The target is a DUF4258 domain-containing protein from Bacillota, and the binder is a nanobody, with each chain numbered sequentially.

Target: MLFYKKERDNLSFPITWVKALAKANRIHVSAHAFDRMGERMIPLDDVMRAIEYGEVIEIQDGPWHFDVKVLFQKATPDKPQFYVVVAASYPEAEIVTVILPDDDEWELCGTMLRRKKQ
Starting nanobody: QVQLVESVGGLVQPGDSLRLSCAASGPTSGVLGYAWFRQVPGKEREFVSHIDRDGLAVYADSVEGRFTISRDSAKRTVYLQMNTLAPEDTAAYYCAALRRGRGSNHLNGFILSWGQGTLVTVSS

Co-folded model of the target and the binder:
């Protein structure tokens, strides 16, 4: 398995790197993410809060990916839930997309999203 | 490829200060920033601090307020001032030169080169 999961050393380099770049305002919004944010009515401030205060739900670095991506879930469940996909790049981390989680792919375990096994 | 050489670390007491330096030699035209990492035996390397070409510094939460990163472009040297050292700061400290790139498998895609590391021991 090439995935790095949040529960494994939850202070791993990809997570701390993305958060460090976000603190320095070194974040680039891709054209795709910009379109998705408009379609899903997710303002940039909410995306930045998800990175700063949200839960990390997944780290992706599989055999078919060349980028490490960190998925941040929105911290508060009182609004429509979304997650943010951020590529851990330099000199700016890149917001790749924002997603409203599909019940077919994700399940809520307590307050944390987990990808369904299947 | 740019070469990085860290200063000699040391054995210090809790509460002490120590300053590390990292001298860069060779080609630096593709280097956009420098970072310090540290590694406790048996654990993965963890981020400590980063400084970019503009002098903007960022710190891991565990060291913010105690450590200061700086650079001297004329000397091609990066410094890490470590104040109020505690036993949990005991680690091998590594300097890294960073280039434009994407992270891949543990974020190695934008790290151009590593120093050889220097041991800092804070006695318990």
């Amino acid at each position: 398995m090439l995935f790095y999961k949040k529960e494994r050393d939850n202070l791993s380099f990809p997570i701390t790197w993305v958060k460090a770049l976000a603190k320095a305002n070194r974040i680039h919004v891709s054209a795709h993410a910009f379109d998705r944010m408009g379609e899903r009515m997710i303002p940039l401030d909410d995306v930045m809060r998800a990175i700063e205060y949200g839960e990390v739900i997944e780290i992706q670095d599989g055999p078919w990916h060349f980028d490490v991506k960190v998925l941040f879930q929105k911290a508060t469940p009182d609004k429509p839930q979304f997650y943010v996909v951020v590529a851990a790049s330099y000199p700016e981390a890149e917001i790749v997309t924002v997603i409203l989680p599909d019940d077919d792919e994700w399940e809520l375990c307590g307050t944390m999203l987990r990808r369904k096994k299947q | 490829q740019v070469q990085l050489v860290e200063s000699v670390g040391g054995l210090v007491q809790p509460g002490d200060s120590l300053r590390l330096s990292c001298a860069a030699s060779g080609p630096t035209s593709g280097v956009l920033g420098y970072a310090w990492f540290r590694q406790v035996p048996g654990k993965e390397r963890e981020f400590v601090s980063h400084i970019d070409r503009d002098g903007l510094a960022v710190y891991a939460d565990s060291v913010e307020g105690r450590f200061t990163i700086s650079r001297d472009s004329a000397k091609r040297t990066v410094y890490l001032q470590m104040n109020t050292l505690a036993p949990e700061d005991t680690a091998a400290y590594y300097c890294a030169a960073l280039r434009r790139g994407r992270g891949s498998n543990h974020l190695n895609g934008f790290i151009l080169s590593w120093g050889q590391g220097t041991l800092v021991t804070v006695s318990s």

Every structure, contact and binding effect described here is a computer prediction; none has been measured in a laboratory.

Q: Begin with D52H in CDR2 plus R102N and N105S in CDR3. In the starting design, Asp52 forms a salt bridge with the target's Arg26, Arg102 forms one with Asp67, and Asn105 only brushes Asp61 and Val68. How does this mutant fare against the target compared with the starting design?

A: It is predicted to fare about equally, so the starting design stays the running best. His52 and Asn102 make only light contacts, and both salt bridges are gone. Ser105 still just grazes its surroundings. The contacts don't explain why losing two charge pairs costs so little.

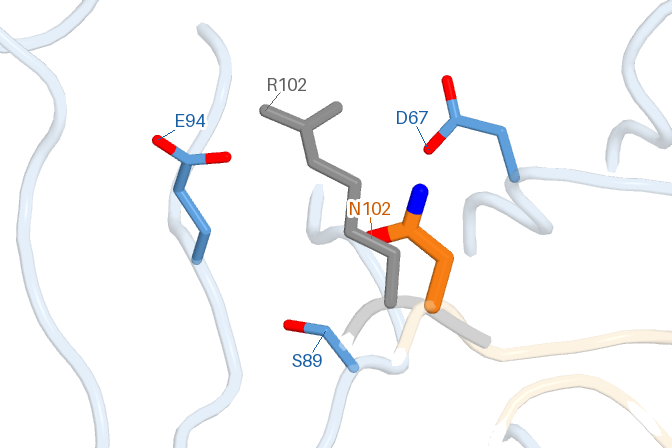
Close-up of R102N, with the old side chain in gray, the new one in orange and target residues Asp67, Ser89 and Glu94 in blue. Only one of the repeated predictions is pictured each time, with dashes for its possible hydrogen bonds; a bond that most other predictions lack is treated as absent in the text.

Q: Next come L98F and R99L, neighbours in CDR3. Leu98 rests against the target's Trp17 and Tyr90, while Arg99 lightly meets Tyr90. Does this mutant leave binding intact?

A: No, it is predicted to impair binding, and the starting design remains the running best. Phe98 keeps both partners and adds Phe13, but Leu99 loses its touch and the binder settles differently on the target. More aromatic contact at 98 evidently doesn't guarantee a better prediction, and the contacts don't say which mutation is to blame.

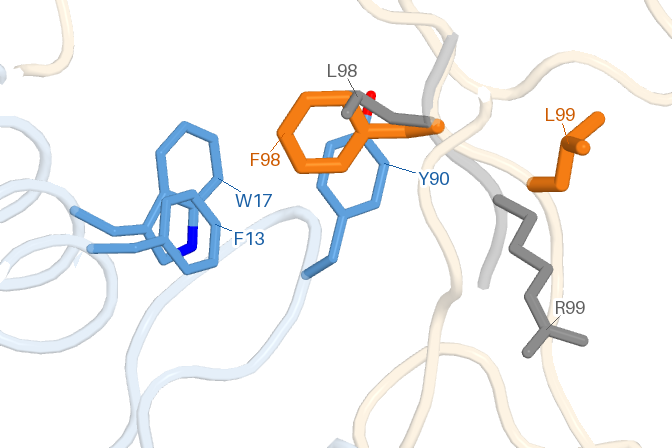
Close-up of L98F and R99L, the old binder laid onto the new pose, with target residues Phe13, Trp17 and Tyr90.

Q: Now take V58L in CDR2 with S104G and N105P in CDR3. Val58 sits against the target's Ala20, Ser104 grazes Val68, and Asn105 skims Asp61 and Val68. What do these mutations do to how well the binder recognises the target?

A: Recognition is predicted to improve, and all three mutations carry forward in a new running best. Leu58 now meets Ala24, Pro105 lightly touches a wider patch that includes Phe66, and Arg102 gains contact with Ala87. Perhaps the less polar residues suit this surface better, though the three changes can't be separated.

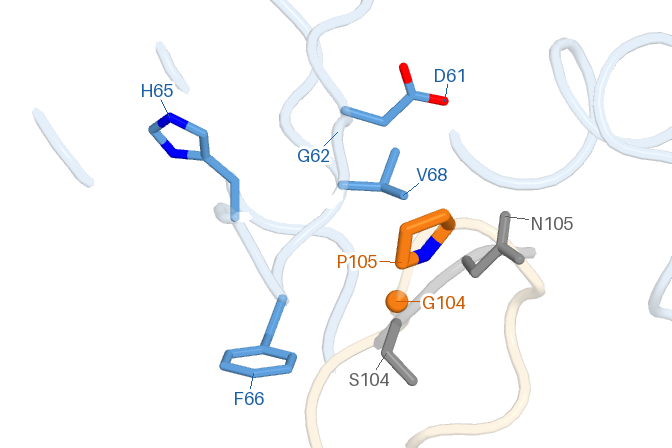
Close-up of N105P and S104G, with target residues Asp61, Gly62, His65, Phe66 and Val68.

Q: Consider L32W in CDR1 with R99N and L107W in CDR3. Leu32 covers the target's Tyr90 and Pro91 and hydrogen-bonds to Tyr90 through its backbone; Arg99 grazes Tyr90; Leu107 leans on Phe13. How does this mutant compare with the running best?

A: It is predicted to fare worse, so the running best is unchanged. Trp32 keeps all of Leu32's contacts, Asn99 still grazes Tyr90, and Trp107 even adds Pro14, while Arg102 loses Ala87. The two tryptophans may simply be too bulky for their places, but the contacts don't prove it.

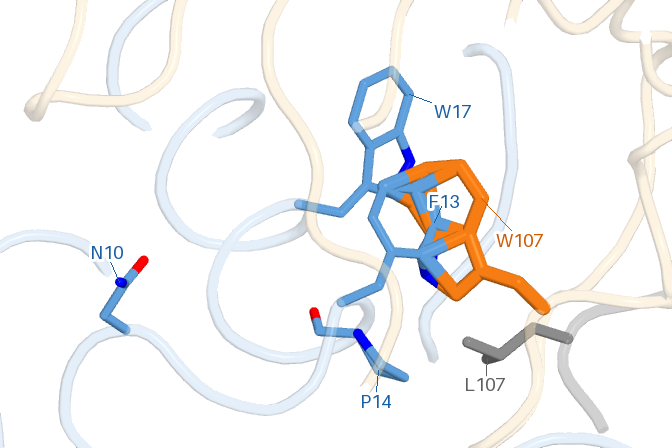
Close-up of L107W, with target residues Asn10, Phe13, Pro14 and Trp17.

Q: Try D52Q in CDR2 and L107I in CDR3. Asp52 pairs with the target's Arg26, and Leu107 touches Phe13. Does binding stay intact?

A: No, the prediction is impaired binding, and the running best stands. Gln52 carries no charge, so the salt bridge disappears, and Ile107 loses Phe13. The binder also shifts: Arg100 gains a salt bridge with Glu92, but Phe47 lets go of Trp17 and Ala20. The lost contacts probably outweigh the gained ones.

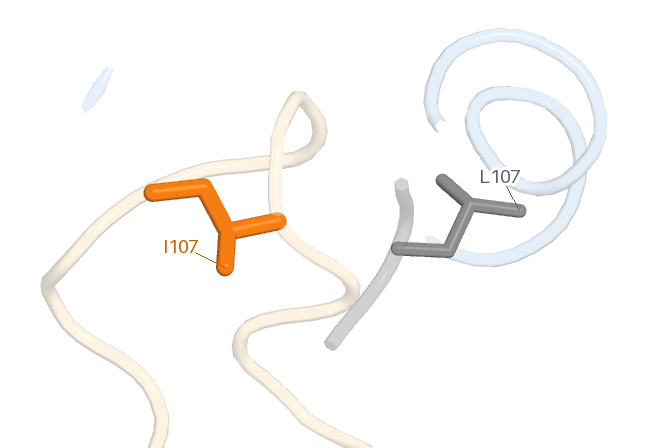
Close-up of L107I, the old binder laid onto the new pose, with no target residue close enough to be drawn.

Q: Here are R99L, G103R and H106Q, all in CDR3. Arg99 grazes the target's Tyr90, Gly103 shares backbone hydrogen bonds with Val68 and Ala88, and His106 lightly meets Tyr4. What happens to recognition?

A: Recognition is predicted to suffer, and the running best is kept. Arg103 no longer makes the backbone hydrogen bonds and only skims Phe66 and Asp67. Leu99 still grazes Tyr90, while Gln106 touches nothing lasting. Losing the backbone pairing at 103 is a likely part of the cost.

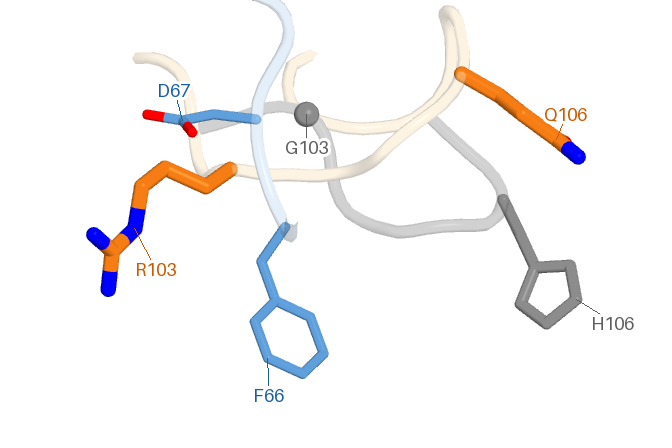
Close-up of G103R and H106Q, the old binder laid onto the new pose, with target residues Phe66 and Asp67.

Q: Return to CDR1 with L32E, joined by H106K in CDR3. Leu32 covers the target's Tyr90 and Pro91 as well as making its backbone hydrogen bond, and His106 brushes Tyr4. How does the mutant fare beside the running best?

A: Worse, according to the prediction, so nothing carries forward. Glu32 keeps the backbone hydrogen bond and Tyr90 but loses Pro91, and Lys106 loses its light contact. A charged side chain is probably a poorer match than leucine for the greasy surface of Pro91.

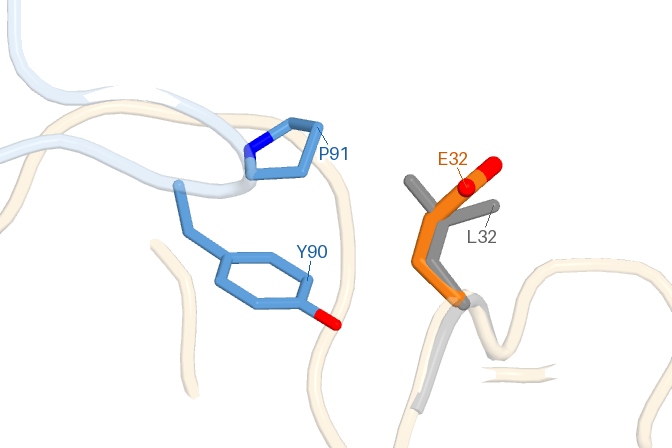
Close-up of L32E, with target residues Tyr90 and Pro91.

Q: Now L56Y in CDR2 meets G103S and F110D in CDR3. Leu56 lies on the target's Arg26, Gly103 makes backbone hydrogen bonds with Val68 and Ala88, and Phe110 nestles among Phe13, Trp17, Ser89 and Tyr90. Is binding left intact?

A: No, it is predicted to be impaired, and the running best holds. Asp110 retains only Tyr90, Ser103 loses the backbone bonds, and Tyr56 merely grazes Arg26. The binder shifts as well. Putting a small, charged side chain where an aromatic ring met Phe13 and Trp17 likely hurts, though it doesn't act alone here.

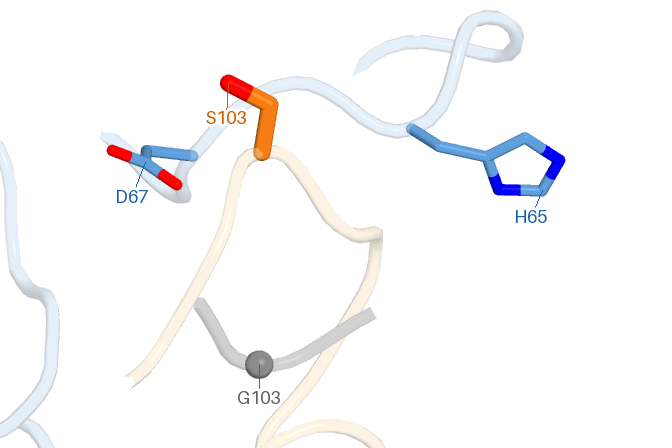
Close-up of G103S, the old binder laid onto the new pose, with target residues His65 and Asp67.

Q: Look at G103Y and L107I in CDR3. Gly103 makes its backbone hydrogen bonds with the target's Val68 and Ala88, and Leu107 touches Phe13. What is the effect on recognition?

A: Recognition is predicted to look essentially the same, so the running best isn't replaced. Tyr103 keeps the backbone bonds and spreads over Phe13, Pro14, Val68 and Ala88. Ile107, however, loses Phe13, and Arg102 loses Ala87. The gains and losses may roughly cancel.

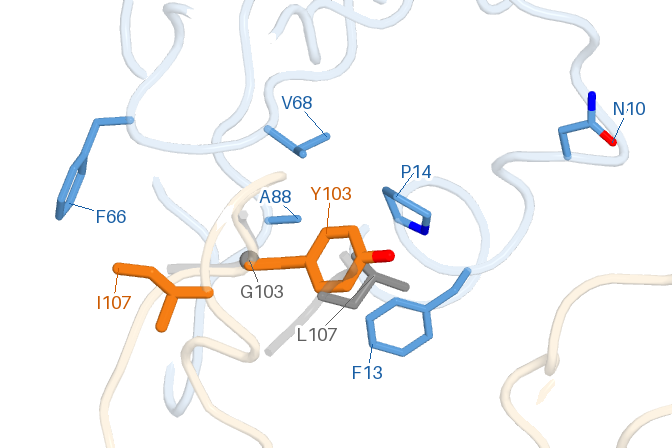
Close-up of G103Y and L107I, with target residues Asn10, Phe13, Pro14, Phe66, Val68 and Ala88.

Q: Take L32V in CDR1, L56S in CDR2 and L107V in CDR3. The three leucines touch, in turn, the target's Tyr90 and Pro91, Arg26, and Phe13. How does this trimmed mutant compare with the running best?

A: It is predicted to fare worse, and the running best remains. Val32 keeps its backbone hydrogen bond and Tyr90 but not Pro91, Ser56 only grazes Arg26, and Val107 loses Phe13. Smaller side chains probably cover less of the target.

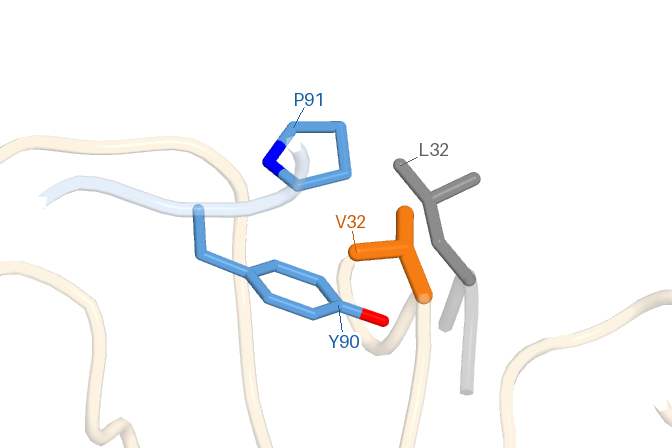
Close-up of L32V, with target residues Tyr90 and Pro91.

Q: Next are R100I, R102D and H106I in CDR3. Arg100 lies against the target's Pro91, Arg102 forms salt bridges with Asp67 and Glu94, and His106 skims Tyr4. Does this mutant preserve binding?

A: No, impaired binding is predicted, and the running best stays. Ile100 keeps Pro91, and Ile106 trades Tyr4 for a glancing touch on Asp61. Asp102 still meets Asp67, but now negative faces negative, so the salt bridges are lost. That repulsion is a likely contributor.

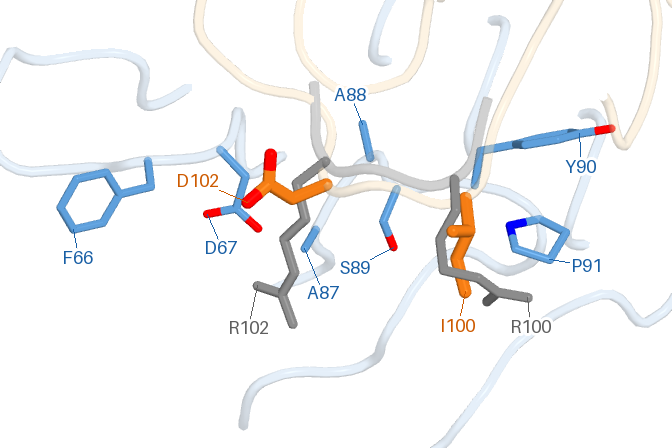
Close-up of R102D and R100I, with target residues Phe66, Asp67, Ala87, Ala88, Ser89, Tyr90 and Pro91.

Q: What about R100Y, G101A and G104D, again in CDR3? Arg100 touches the target's Pro91, Gly101 shares a backbone hydrogen bond with Tyr90, and Gly104 grazes Phe66 and Val68. How is recognition affected?

A: Recognition is predicted to suffer, leaving the running best in place. Tyr100 still meets Pro91 and Ala101 keeps the backbone bond, but Asp104 loses its light contacts. The binder shifts, and Arg102 gives up its salt bridge with Glu94 while still touching it. The contacts don't single out a culprit.

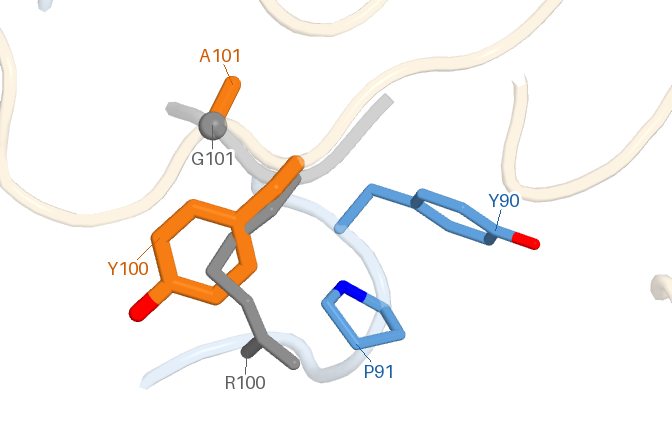
Close-up of G101A and R100Y, with target residues Tyr90 and Pro91.

Q: Consider H50S in CDR2 with G101V in CDR3. His50 both hydrogen-bonds to and rests against the target's Tyr90, where Gly101 also makes its backbone bond. How does this mutant fare against the running best?

A: It is predicted to fare far worse, so neither mutation is kept. Val101 holds its backbone bond, but Ser50 loses Tyr90 entirely and only grazes Trp17. Serine is probably too small to replace histidine here, although the pair was not tested separately.

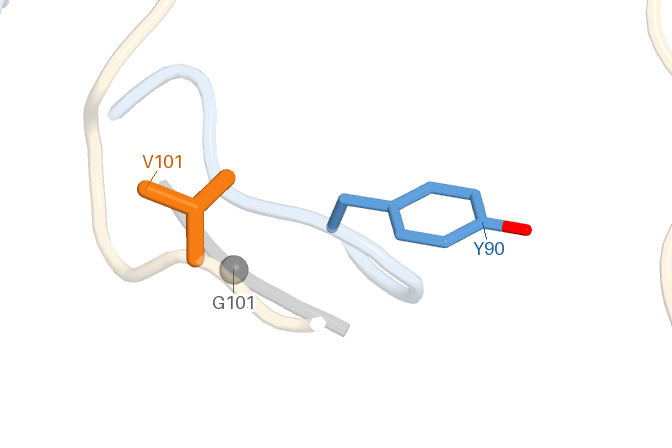
Close-up of G101V, with target residue Tyr90.

Q: Now G103K and F110I, both in CDR3. Gly103 makes backbone hydrogen bonds with the target's Val68 and Ala88, and Phe110 touches Phe13, Trp17, Ser89 and Tyr90. Does binding survive unharmed?

A: No, it is predicted to be impaired, and the running best persists. Lys103 keeps the backbone bonds and reaches Phe13 and Val68, but Ile110 holds only Tyr90. Isoleucine lacks the aromatic ring of phenylalanine, which may matter among these aromatic neighbours.

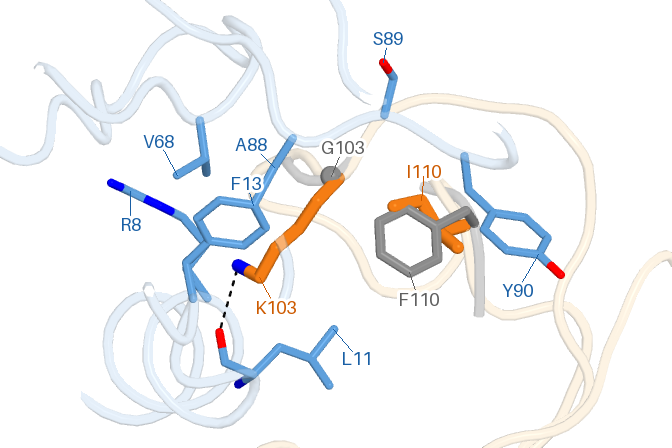
Close-up of G103K and F110I, with target residues Arg8, Leu11, Phe13, Val68, Ala88, Ser89 and Tyr90.

Q: Try L56R in CDR2 with L98M in CDR3. Leu56 lies on the target's Arg26, and Leu98 meets Trp17 and Tyr90. What becomes of recognition?

A: Recognition is predicted to improve, and both mutations join the running best. Met98 touches Phe13 and Tyr90, while Arg56 sits near Arg26, a like-charge pairing that shouldn't help by itself. The binder shifts, Leu58 gains Trp17, and Arg100 gains a salt bridge with Glu92. Similar gains accompany weaker mutants above, so the contacts don't fully explain the result.

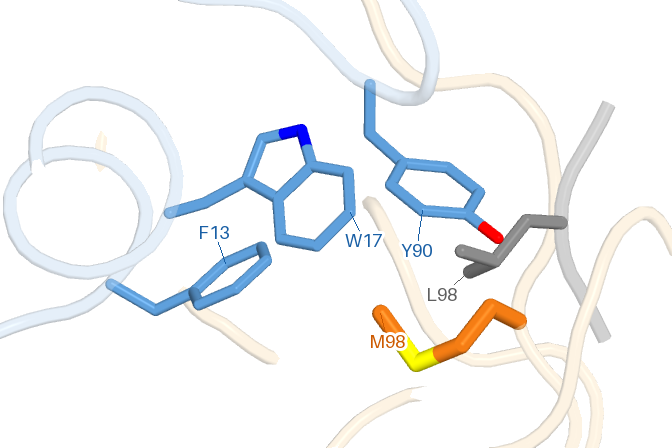
Close-up of L98M, with target residues Phe13, Trp17 and Tyr90.

Q: Finally, G101W and P105I in CDR3. Gly101 shares its backbone hydrogen bond with the target's Tyr90, and Pro105 skims Pro14, Asp61 and Val68. How does this mutant compare with the running best?

A: It is predicted to fare better, and both mutations are adopted. Trp101 keeps the backbone bond, Ile105 settles firmly against Pro14 and Val68, and Arg102 regains contact with Asp67. Ile105's greasy side chain plausibly suits Pro14 and Val68, but Trp101's share is unknown.

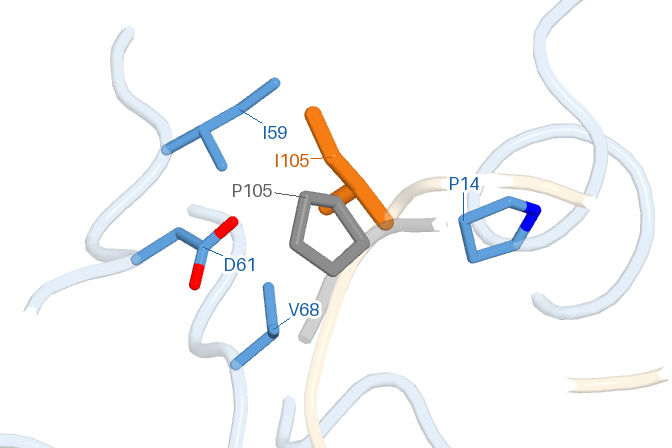
Close-up of P105I, with target residues Pro14, Ile59, Asp61 and Val68.

This last mutant is the overall best, predicted to be far better than the starting design. It carries L56R, V58L, L98M, G101W, S104G and N105I.

Final nanobody: QVQLVESVGGLVQPGDSLRLSCAASGPTSGVLGYAWFRQVPGKEREFVSHIDRDGRALYADSVEGRFTISRDSAKRTVYLQMNTLAPEDTAAYYCAAMRRWRGGIHLNGFILSWGQGTLVTVSS

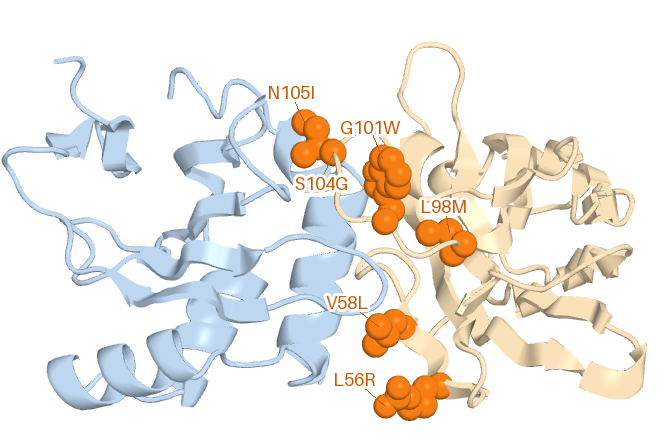
The whole final complex, with the target in pale blue, the binder in pale orange and the side chains that differ from the start as orange spheres.

Q: So what does this target want from a binder?

A: The predictions favor a greasy, partly aromatic face against the target's Phe13, Trp17, Tyr90 and Pro91. Keep Phe110, since Asp and Ile both accompany losses, and keep leucine at 32 and 107, where no replacement tested gives a gain. Methionine at 98, leucine at 58 and isoleucine at 105 belong to improved designs.

Around this face, polar and charged groups need matching partners. His50 should keep its hydrogen bond to Tyr90. Arg102 suits acidic Asp67, so avoid an acid there; Asp52 pairs with Arg26, though the evidence that either salt bridge is essential is mixed. At 103, protect the backbone hydrogen bonds: the mutants that lose them are predicted to be worse, yet keeping them is not sufficient.

Some lessons stay open. Position 101 appears in poor mutants with alanine and valine but in the best design with tryptophan, and Arg56 succeeds despite facing Arg26. Because every mutant combines changes, these are preferences to test one at a time, not settled rules.